The binder covers a mostly helical surface on a globin domain-containing protein from Rhabditida. Aromatic and aliphatic side chains fill the middle of this surface, with acidic residues along one edge and basic residues along another. The binder is a 66-residue minibinder that lays its first helix across the nonpolar middle and its second along the basic edge.

Target sequence: ETNHFSFQVFDDVITTVEEKPADVSDACSRLTSVGKMHRTKVSGMDGSQFQQMEEPFLHMISEVLQDRYNDKAENLFRKFYQFCLKYILEGFNS

Starting binder: RIRRLLAAIIRILRAIIAILAAELKPNPGSELSEELQEMFEDAQDIQEDALDQYEEELEEEEEEEQ

Every structure described here, and every gain, loss or lack of change, is a computational estimate rather than a measurement. Each step makes several substitutions in the running best, which is initially the starting binder. Substituted residues always belong to the binder, and the residues they contact belong to the target.

## Step 1: Positions 11, 14, 46 and 53

In helix 1, R11→A removes an arginine that forms salt bridges with target D11 and E18, and R14→M removes another paired with E18. In helix 2, I46→L changes a residue resting on K72 and A73, and Q53→G removes a hydrogen bond donor to the V64 backbone.

Predicted affinity is lower. Binder L46 reaches target L65, A73 and F77, but A11 keeps only I14, M14 has no steady partner and G53 only grazes R68. The lost salt bridges are a plausible cause.

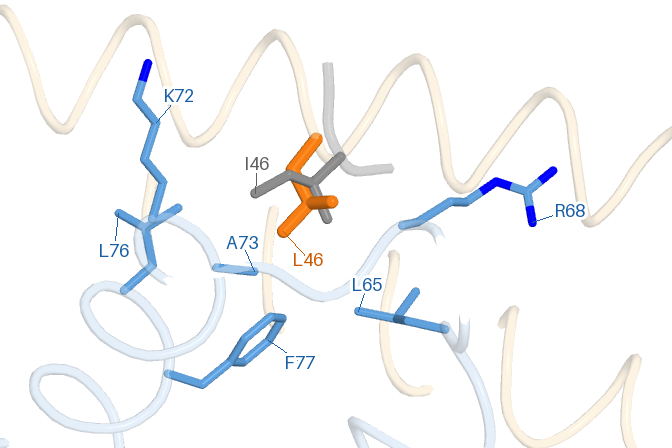
I46→L among target L65, K72, A73 and F77, with the old side chain gray, the new one orange and target residues blue. Each close-up shows one of several predicted models, with close polar atoms joined by dashes; the discussion ignores those that don't recur across predictions.

## Step 2: Positions 5, 41 and 46

L5→Q alters a contact with target V64, E41→G a residue with no steady partner, and I46→T the contact with K72 and A73.

Predicted affinity is about the same, so the starting binder remains the running best. Glutamine still lies against V64, glycine touches nothing, and threonine skims A73, L76 and F77. Position 5 appears to tolerate a polar side chain.

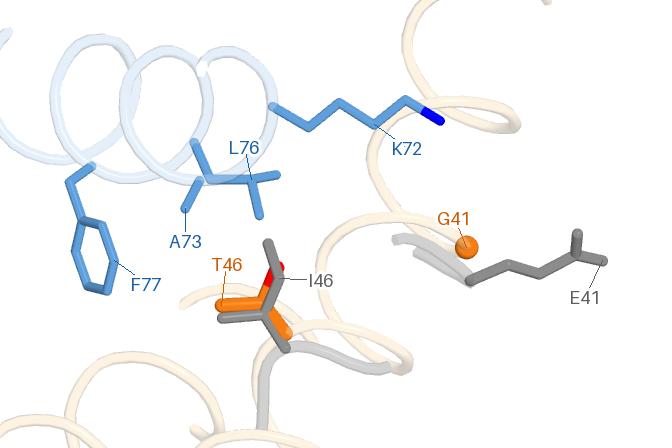
I46→T and E41→G, with target K72, A73, L76 and F77.

## Step 3: Positions 12, 18, 53 and 65

I12→L reshapes a residue seated among target I14, F57, F77 and F80, and A18→L enlarges one touching P21. Q53→A shortens the glutamine that meets V64 and R68, while E65→A lies outside the interface.

The result is higher predicted affinity, and all four substitutions enter the running best. Binder L12 keeps the same partners, A53 still touches R68, and L18 now covers V17 as well as P21. That extra nonpolar coverage may help, though no substitution is tested alone.

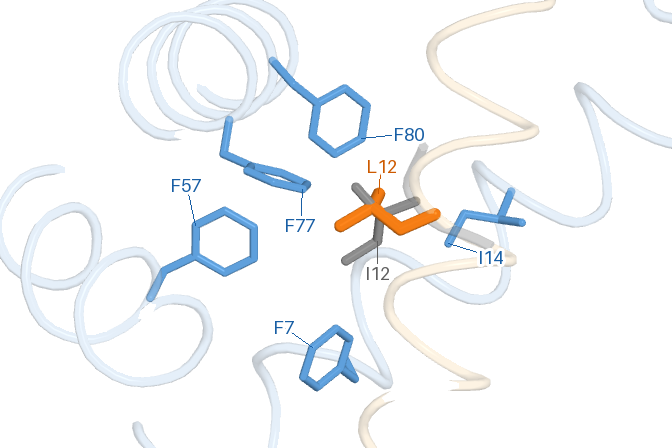
I12→L among target F7, I14, F57, F77 and F80.

## Step 4: Positions 9, 22 and 39

I9→V trims a side chain touching target F7, I61, V64 and L65. It comes with A22→N, which changes a faint contact with P21 and V24, and M39→L, against L76 and K79.

Predicted affinity hardly moves, and the set is not kept. Valine holds only V64 and L65, asparagine meets target A22 and V24, and leucine keeps methionine's partners. Binder D42 regains a salt bridge with K72, so gains may offset losses.

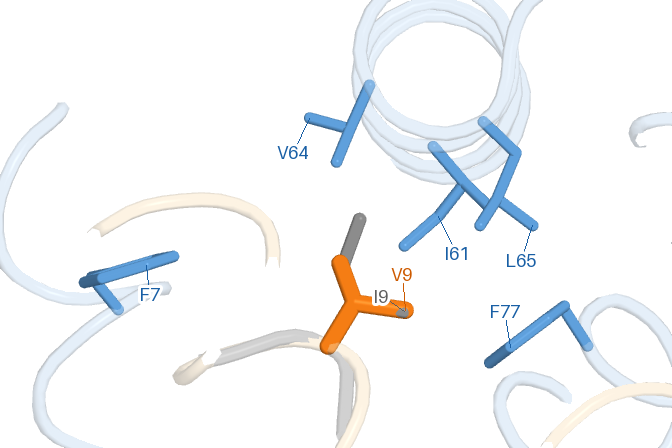
I9→V with target F7, I61, V64 and L65.

## Step 5: Two histidines and an aspartate

I9→H changes the residue in the nonpolar patch around target I61, and R11→H replaces the partner of D11 and E18. E56→D shortens the acid paired with R68.

Predicted affinity is far lower, and the binder cannot be placed reliably, leaving no contacts to interpret. A polar ring probably suits the patch poorly, and mostly neutral histidine would be a weak replacement for arginine.

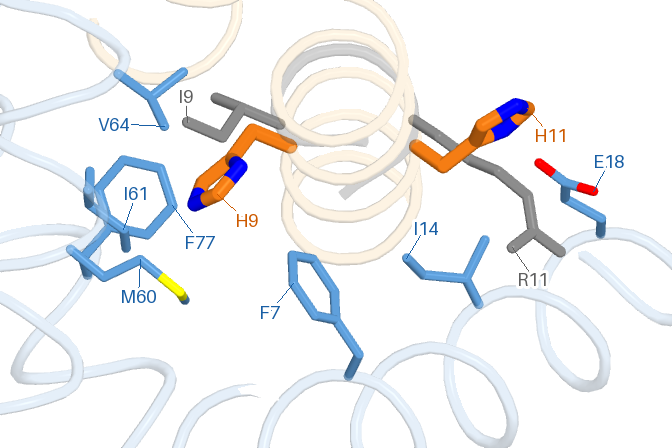
I9→H and R11→H, with target F7, I14, E18, I61 and V64.

## Step 6: Positions 2, 9 and 42

I2→G removes a side chain lying on target V64. I9→L moves the branch point of the residue touching F7, I61, V64 and L65, and D42→Y replaces an acid beside K72.

This variant has much lower predicted affinity. Tyrosine adds hydrogen bonds to N70 and the A73 backbone, but glycine loses contact and leucine trades F7 and I61 for F77. Binder A53 and E56 also let go of R68, which suggests a less favorable seating of the helices.

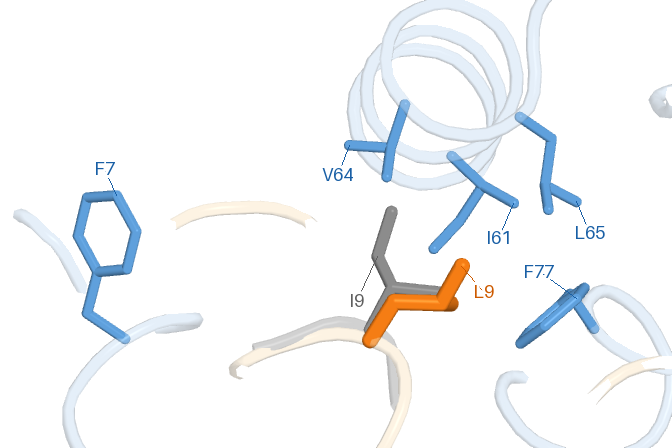
I9→L with target F7, I61, V64, L65 and F77.

## Step 7: Positions 9, 13, 16 and 56

I9→R puts a charge at the patch around target I61. L13→S changes a contact with F77, I16→L a contact with L76, F77 and F80, and E56→D the salt bridge to R68.

Predicted affinity falls far below that of the running best, with no dependable arrangement of the complex. Burying arginine and serine against a nonpolar surface would cost them their water without supplying polar partners, which likely contributes.

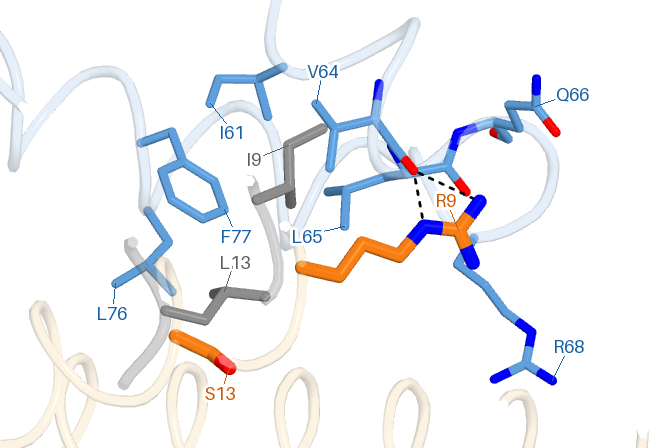
I9→R and L13→S, with target I61, V64, L65 and F77.

## Step 8: Positions 6, 12, 22 and 23

L6→I alters a contact with target V64, and L12→I restores the starting residue among I14, F57, F77 and F80. A22→S sits lightly against P21 and V24, and E23→L replaces an acid with no steady partner.

There is no appreciable change in predicted affinity, and the running best stands. Binder I6 keeps V64, I12 exchanges I14 for F7, S22 remains marginal and L23 makes no lasting contact. Either isomer seems workable at position 12.

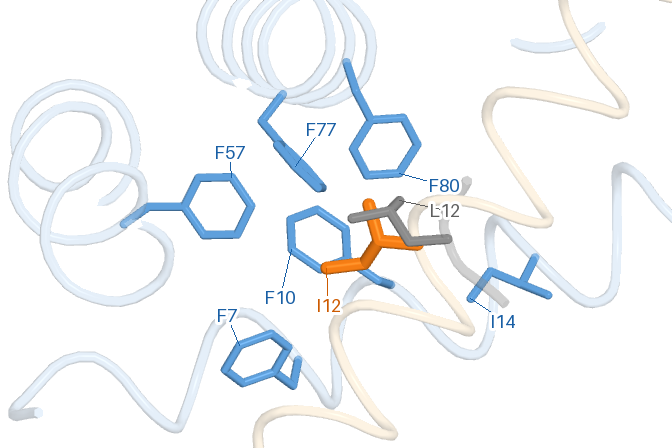
L12→I among target F7, I14, F57, F77 and F80.

## Step 9: Positions 5, 6 and 46

L5→Q and L6→I both alter residues lying on target V64, while I46→V shortens one touching A73 and L76.

Predicted affinity stays about level, so nothing carries forward. Both helix 1 residues still reach V64, and valine meets K72, A73, L76 and F77. Elsewhere, binder I19 gains V24 and D45 pairs with K72, while M39 loses L76. These rearrangements apparently balance.

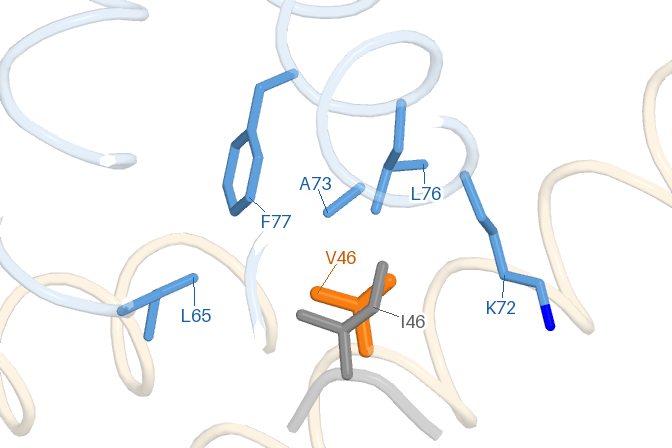
I46→V with target K72, A73, L76 and F77.

## Step 10: Positions 8, 23 and 56

A8→L enlarges a residue against target F7, E23→D shortens one without steady contact, and E56→K reverses the charge paired with R68.

Lower predicted affinity follows. Leucine finds no partner beyond F7, and lysine places a positive charge near R68. Turning attraction into repulsion is the likeliest explanation.

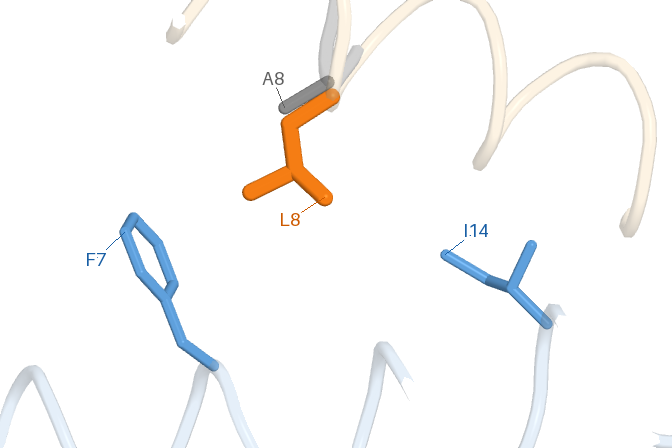
A8→L beside target F7 and I14.

## Step 11: Positions 11, 12 and 43

R11→F replaces the arginine bridging target D11 and E18. L12→M changes the residue among I14, F57, F77 and F80, and A43→M lengthens a small side chain against L76.

Predicted affinity is much lower, and no trustworthy binding geometry emerges. Phenylalanine cannot form the salt bridges, and methionine may crowd position 43, but these effects cannot be separated.

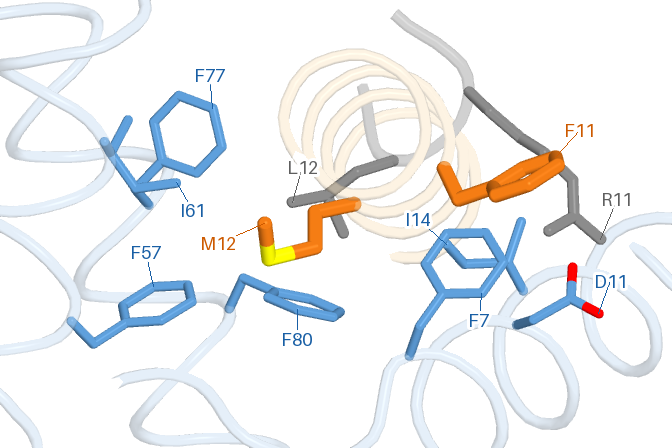
L12→M and R11→F, with target D11, I14, F57, F77 and F80.

## Step 12: Positions 6, 39 and 46

L6→I changes a contact with target V64, M39→L one with L76 and K79, and I46→T one with A73 and L76.

Together they give higher predicted affinity, and this variant becomes the running best. Binder I6 keeps V64, L39 keeps K79, and T46 settles against F77. Binder I19 gains V24 and D45 pairs with K72, but both also did so in step 9 without benefit. Each substitution has already appeared in a neutral set, and the contacts do not explain this gain.

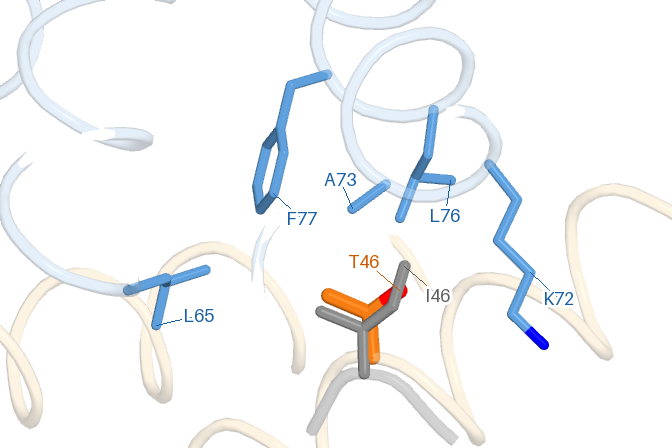
I46→T with target K72, A73, L76 and F77.

## Step 13: Two alanines and a lysine

L13→A cuts back the leucine on target F77, and L18→A the leucine over V17 and P21. E56→K reverses the charge facing R68.

Predicted affinity comes out far lower. Binder A13 loses contact, A18 keeps only P21, and K56 sits near the like-charged R68. The drop exceeds that of step 10, which shares the reversal, suggesting that the lost nonpolar contacts add to the cost.

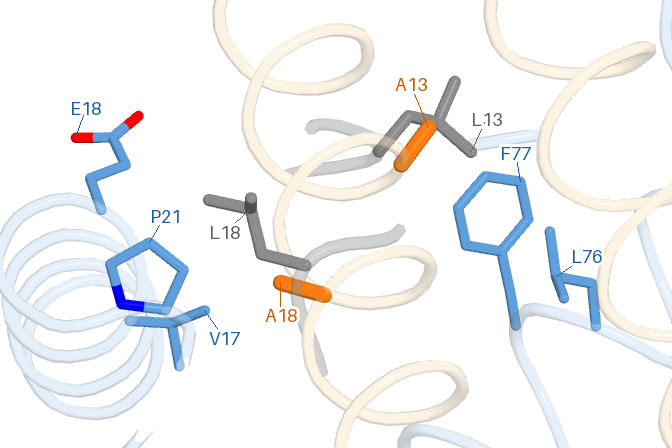
L18→A and L13→A, with target V17, P21 and F77.

## Step 14: Positions 11, 18, 20 and 53

R11→A removes the partner of target D11, T15 and E18, and L18→A shrinks the residue over V17 and P21. L20→V alters a glancing contact with L76, and A53→I enlarges the residue beside R68.

The variant is far lower in predicted affinity. Binder A11 retains only I14, A18 merely brushes its partners, and V20 has none. Although I53 adds L65, this probably cannot repay the losses along helix 1.

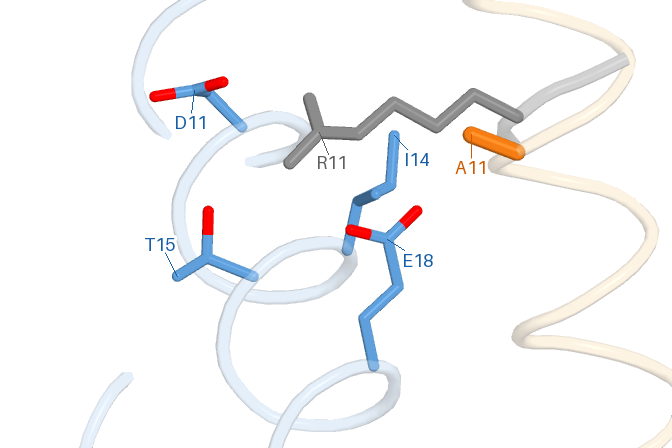
R11→A with target D11, I14, T15 and E18.

## Step 15: Positions 12, 18 and 53

L12→I changes the residue among target I14, F57, F77 and F80. L18→E puts an acid where leucine covers V17 and P21, and A53→Q restores glutamine beside R68.

Here predicted affinity is lower. Glutamine recovers its hydrogen bond to the V64 backbone, but isoleucine loses I14 and glutamate loses P21. Since L12→I is tolerated in step 8, a charge on the nonpolar patch at V17 is a reasonable suspect.

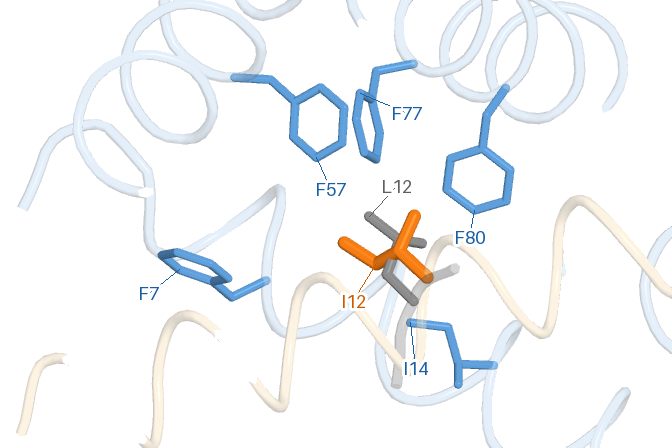
L12→I with target I14, F57, F77 and F80.

## Step 16: Positions 5, 20 and 49

L5→F enlarges a residue on target V64, and L20→D adds charge where leucine grazes L76. D49→H replaces an acid that lies against R68 and shares a backbone hydrogen bond with it.

Predicted affinity is sharply lower. Yet phenylalanine and histidine keep the old contacts, while D20 has none and binder D45 loses its salt bridge to K72. These changes hardly explain so large a drop. Aspartate may destabilize helix 1, or the negative charge near R68 may matter.

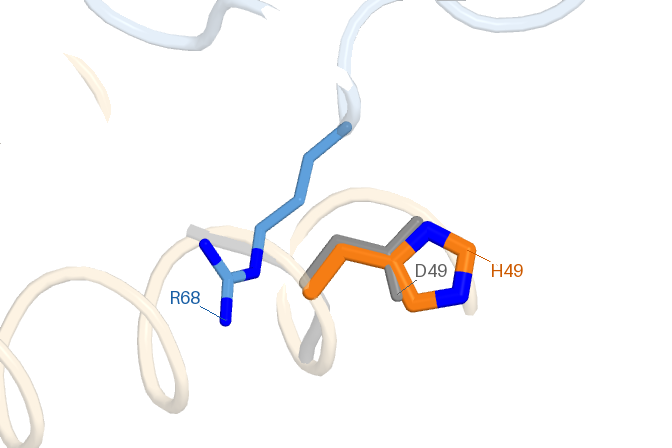
D49→H beside target R68.

## Step 17: Positions 9, 19, 20 and 35

I9→E introduces an acid against target I61, V64 and L65, and I19→A shrinks the residue on V17 and V24. L20→R alters the light contact with L76, and E35→D shortens the partner of K79.

Much lower predicted affinity results, and the binder's placement is uncertain. As with histidine and arginine at position 9, burial of a polar group is a likely contributor.

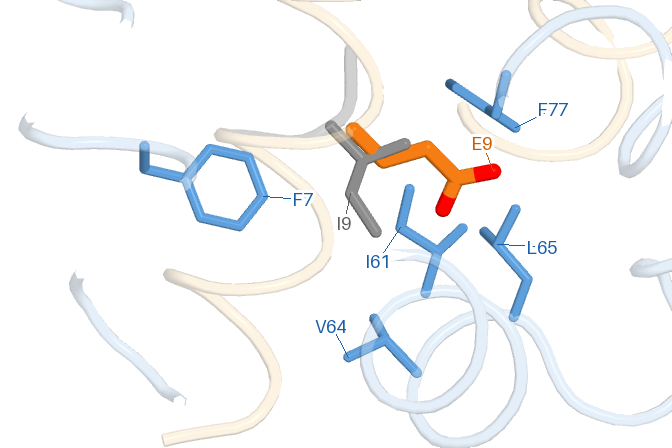
I9→E, laid onto the earlier design's pose, with target F7, I61, V64 and L65.

## Step 18: Positions 15, 18 and 39

A15→P places proline in helix 1 against target I14. L18→V shortens the residue over V17 and P21, and L39→M restores methionine beside K79.

Against the running best, predicted affinity is far lower. Proline touches I14 and V17 and methionine keeps K79, but valine misses P21 and binder L12 loses F57. Proline lacks the amide hydrogen that a helix needs, so it may distort this whole binding face.

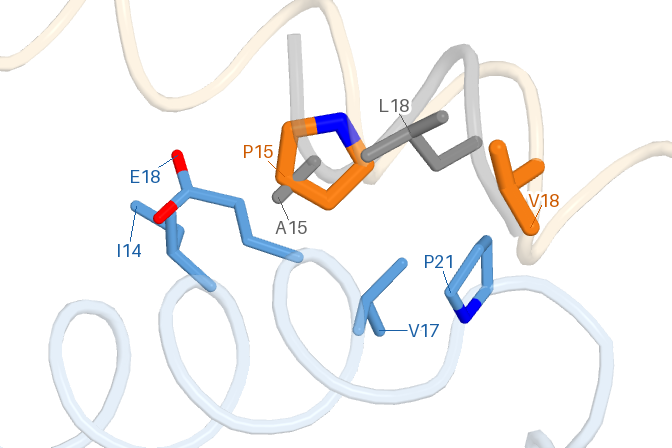
L18→V and A15→P, with target I14, V17, E18 and P21.

## Step 19: Positions 23, 47 and 62

E23→L replaces an acid that just reaches target V24. Q47→K and E62→I change helix 2 residues with no steady target contact.

Predicted affinity is higher, and all three substitutions are kept. Binder L23 now rests on V24 as I19 leaves it, while K47 and I62 remain out of contact. The new nonpolar contact may help, though E23→L makes no such contact in the neutral step 8. The binder's reduced negative charge could also contribute.

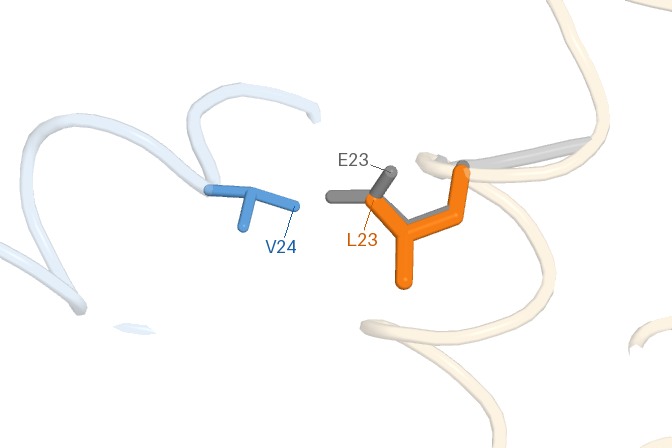
E23→L beside target V24.

## What the predictions favor

The design from step 19 is the best overall, with a confidently modelled interface and far higher predicted affinity than the start. It carries L6→I, I12→L, A18→L, E23→L, M39→L, I46→T, Q47→K, Q53→A, E62→I and E65→A.

Final binder: RIRRLIAAIIRLLRAIILILAALLKPNPGSELSEELQELFEDAQDTKEDALDAYEEELEEEIEEAQ

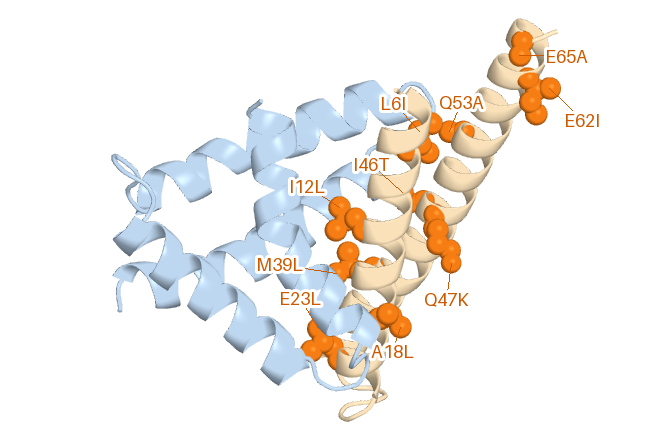
The whole final complex, with the target pale blue, the binder pale orange and side chains that differ from the start as orange spheres.

Because substitutions always come in groups, preferences at single positions are inferences. The predictions favor an aliphatic face on an unbroken first helix. Binder position 9 suits isoleucine or valine against target V64 and L65, and even leucine appears only in a much poorer variant. Position 12 takes leucine or isoleucine among the target's phenylalanines, supported by binder L13 and I16. Leucine at position 18 spans target V17 and P21, and leucine at 23 can extend the face to V24.

Around this core, the predictions favor complementary charges: binder R11 facing target D11 and E18, and binder E56 and D49 near R68. Positions 5, 6, 39 and 46 accept some variation. The changes to avoid are polar or charged residues at position 9, smaller side chains at 13 and 18, proline within helix 1, loss of the arginine at 11, and positive charge facing target R68.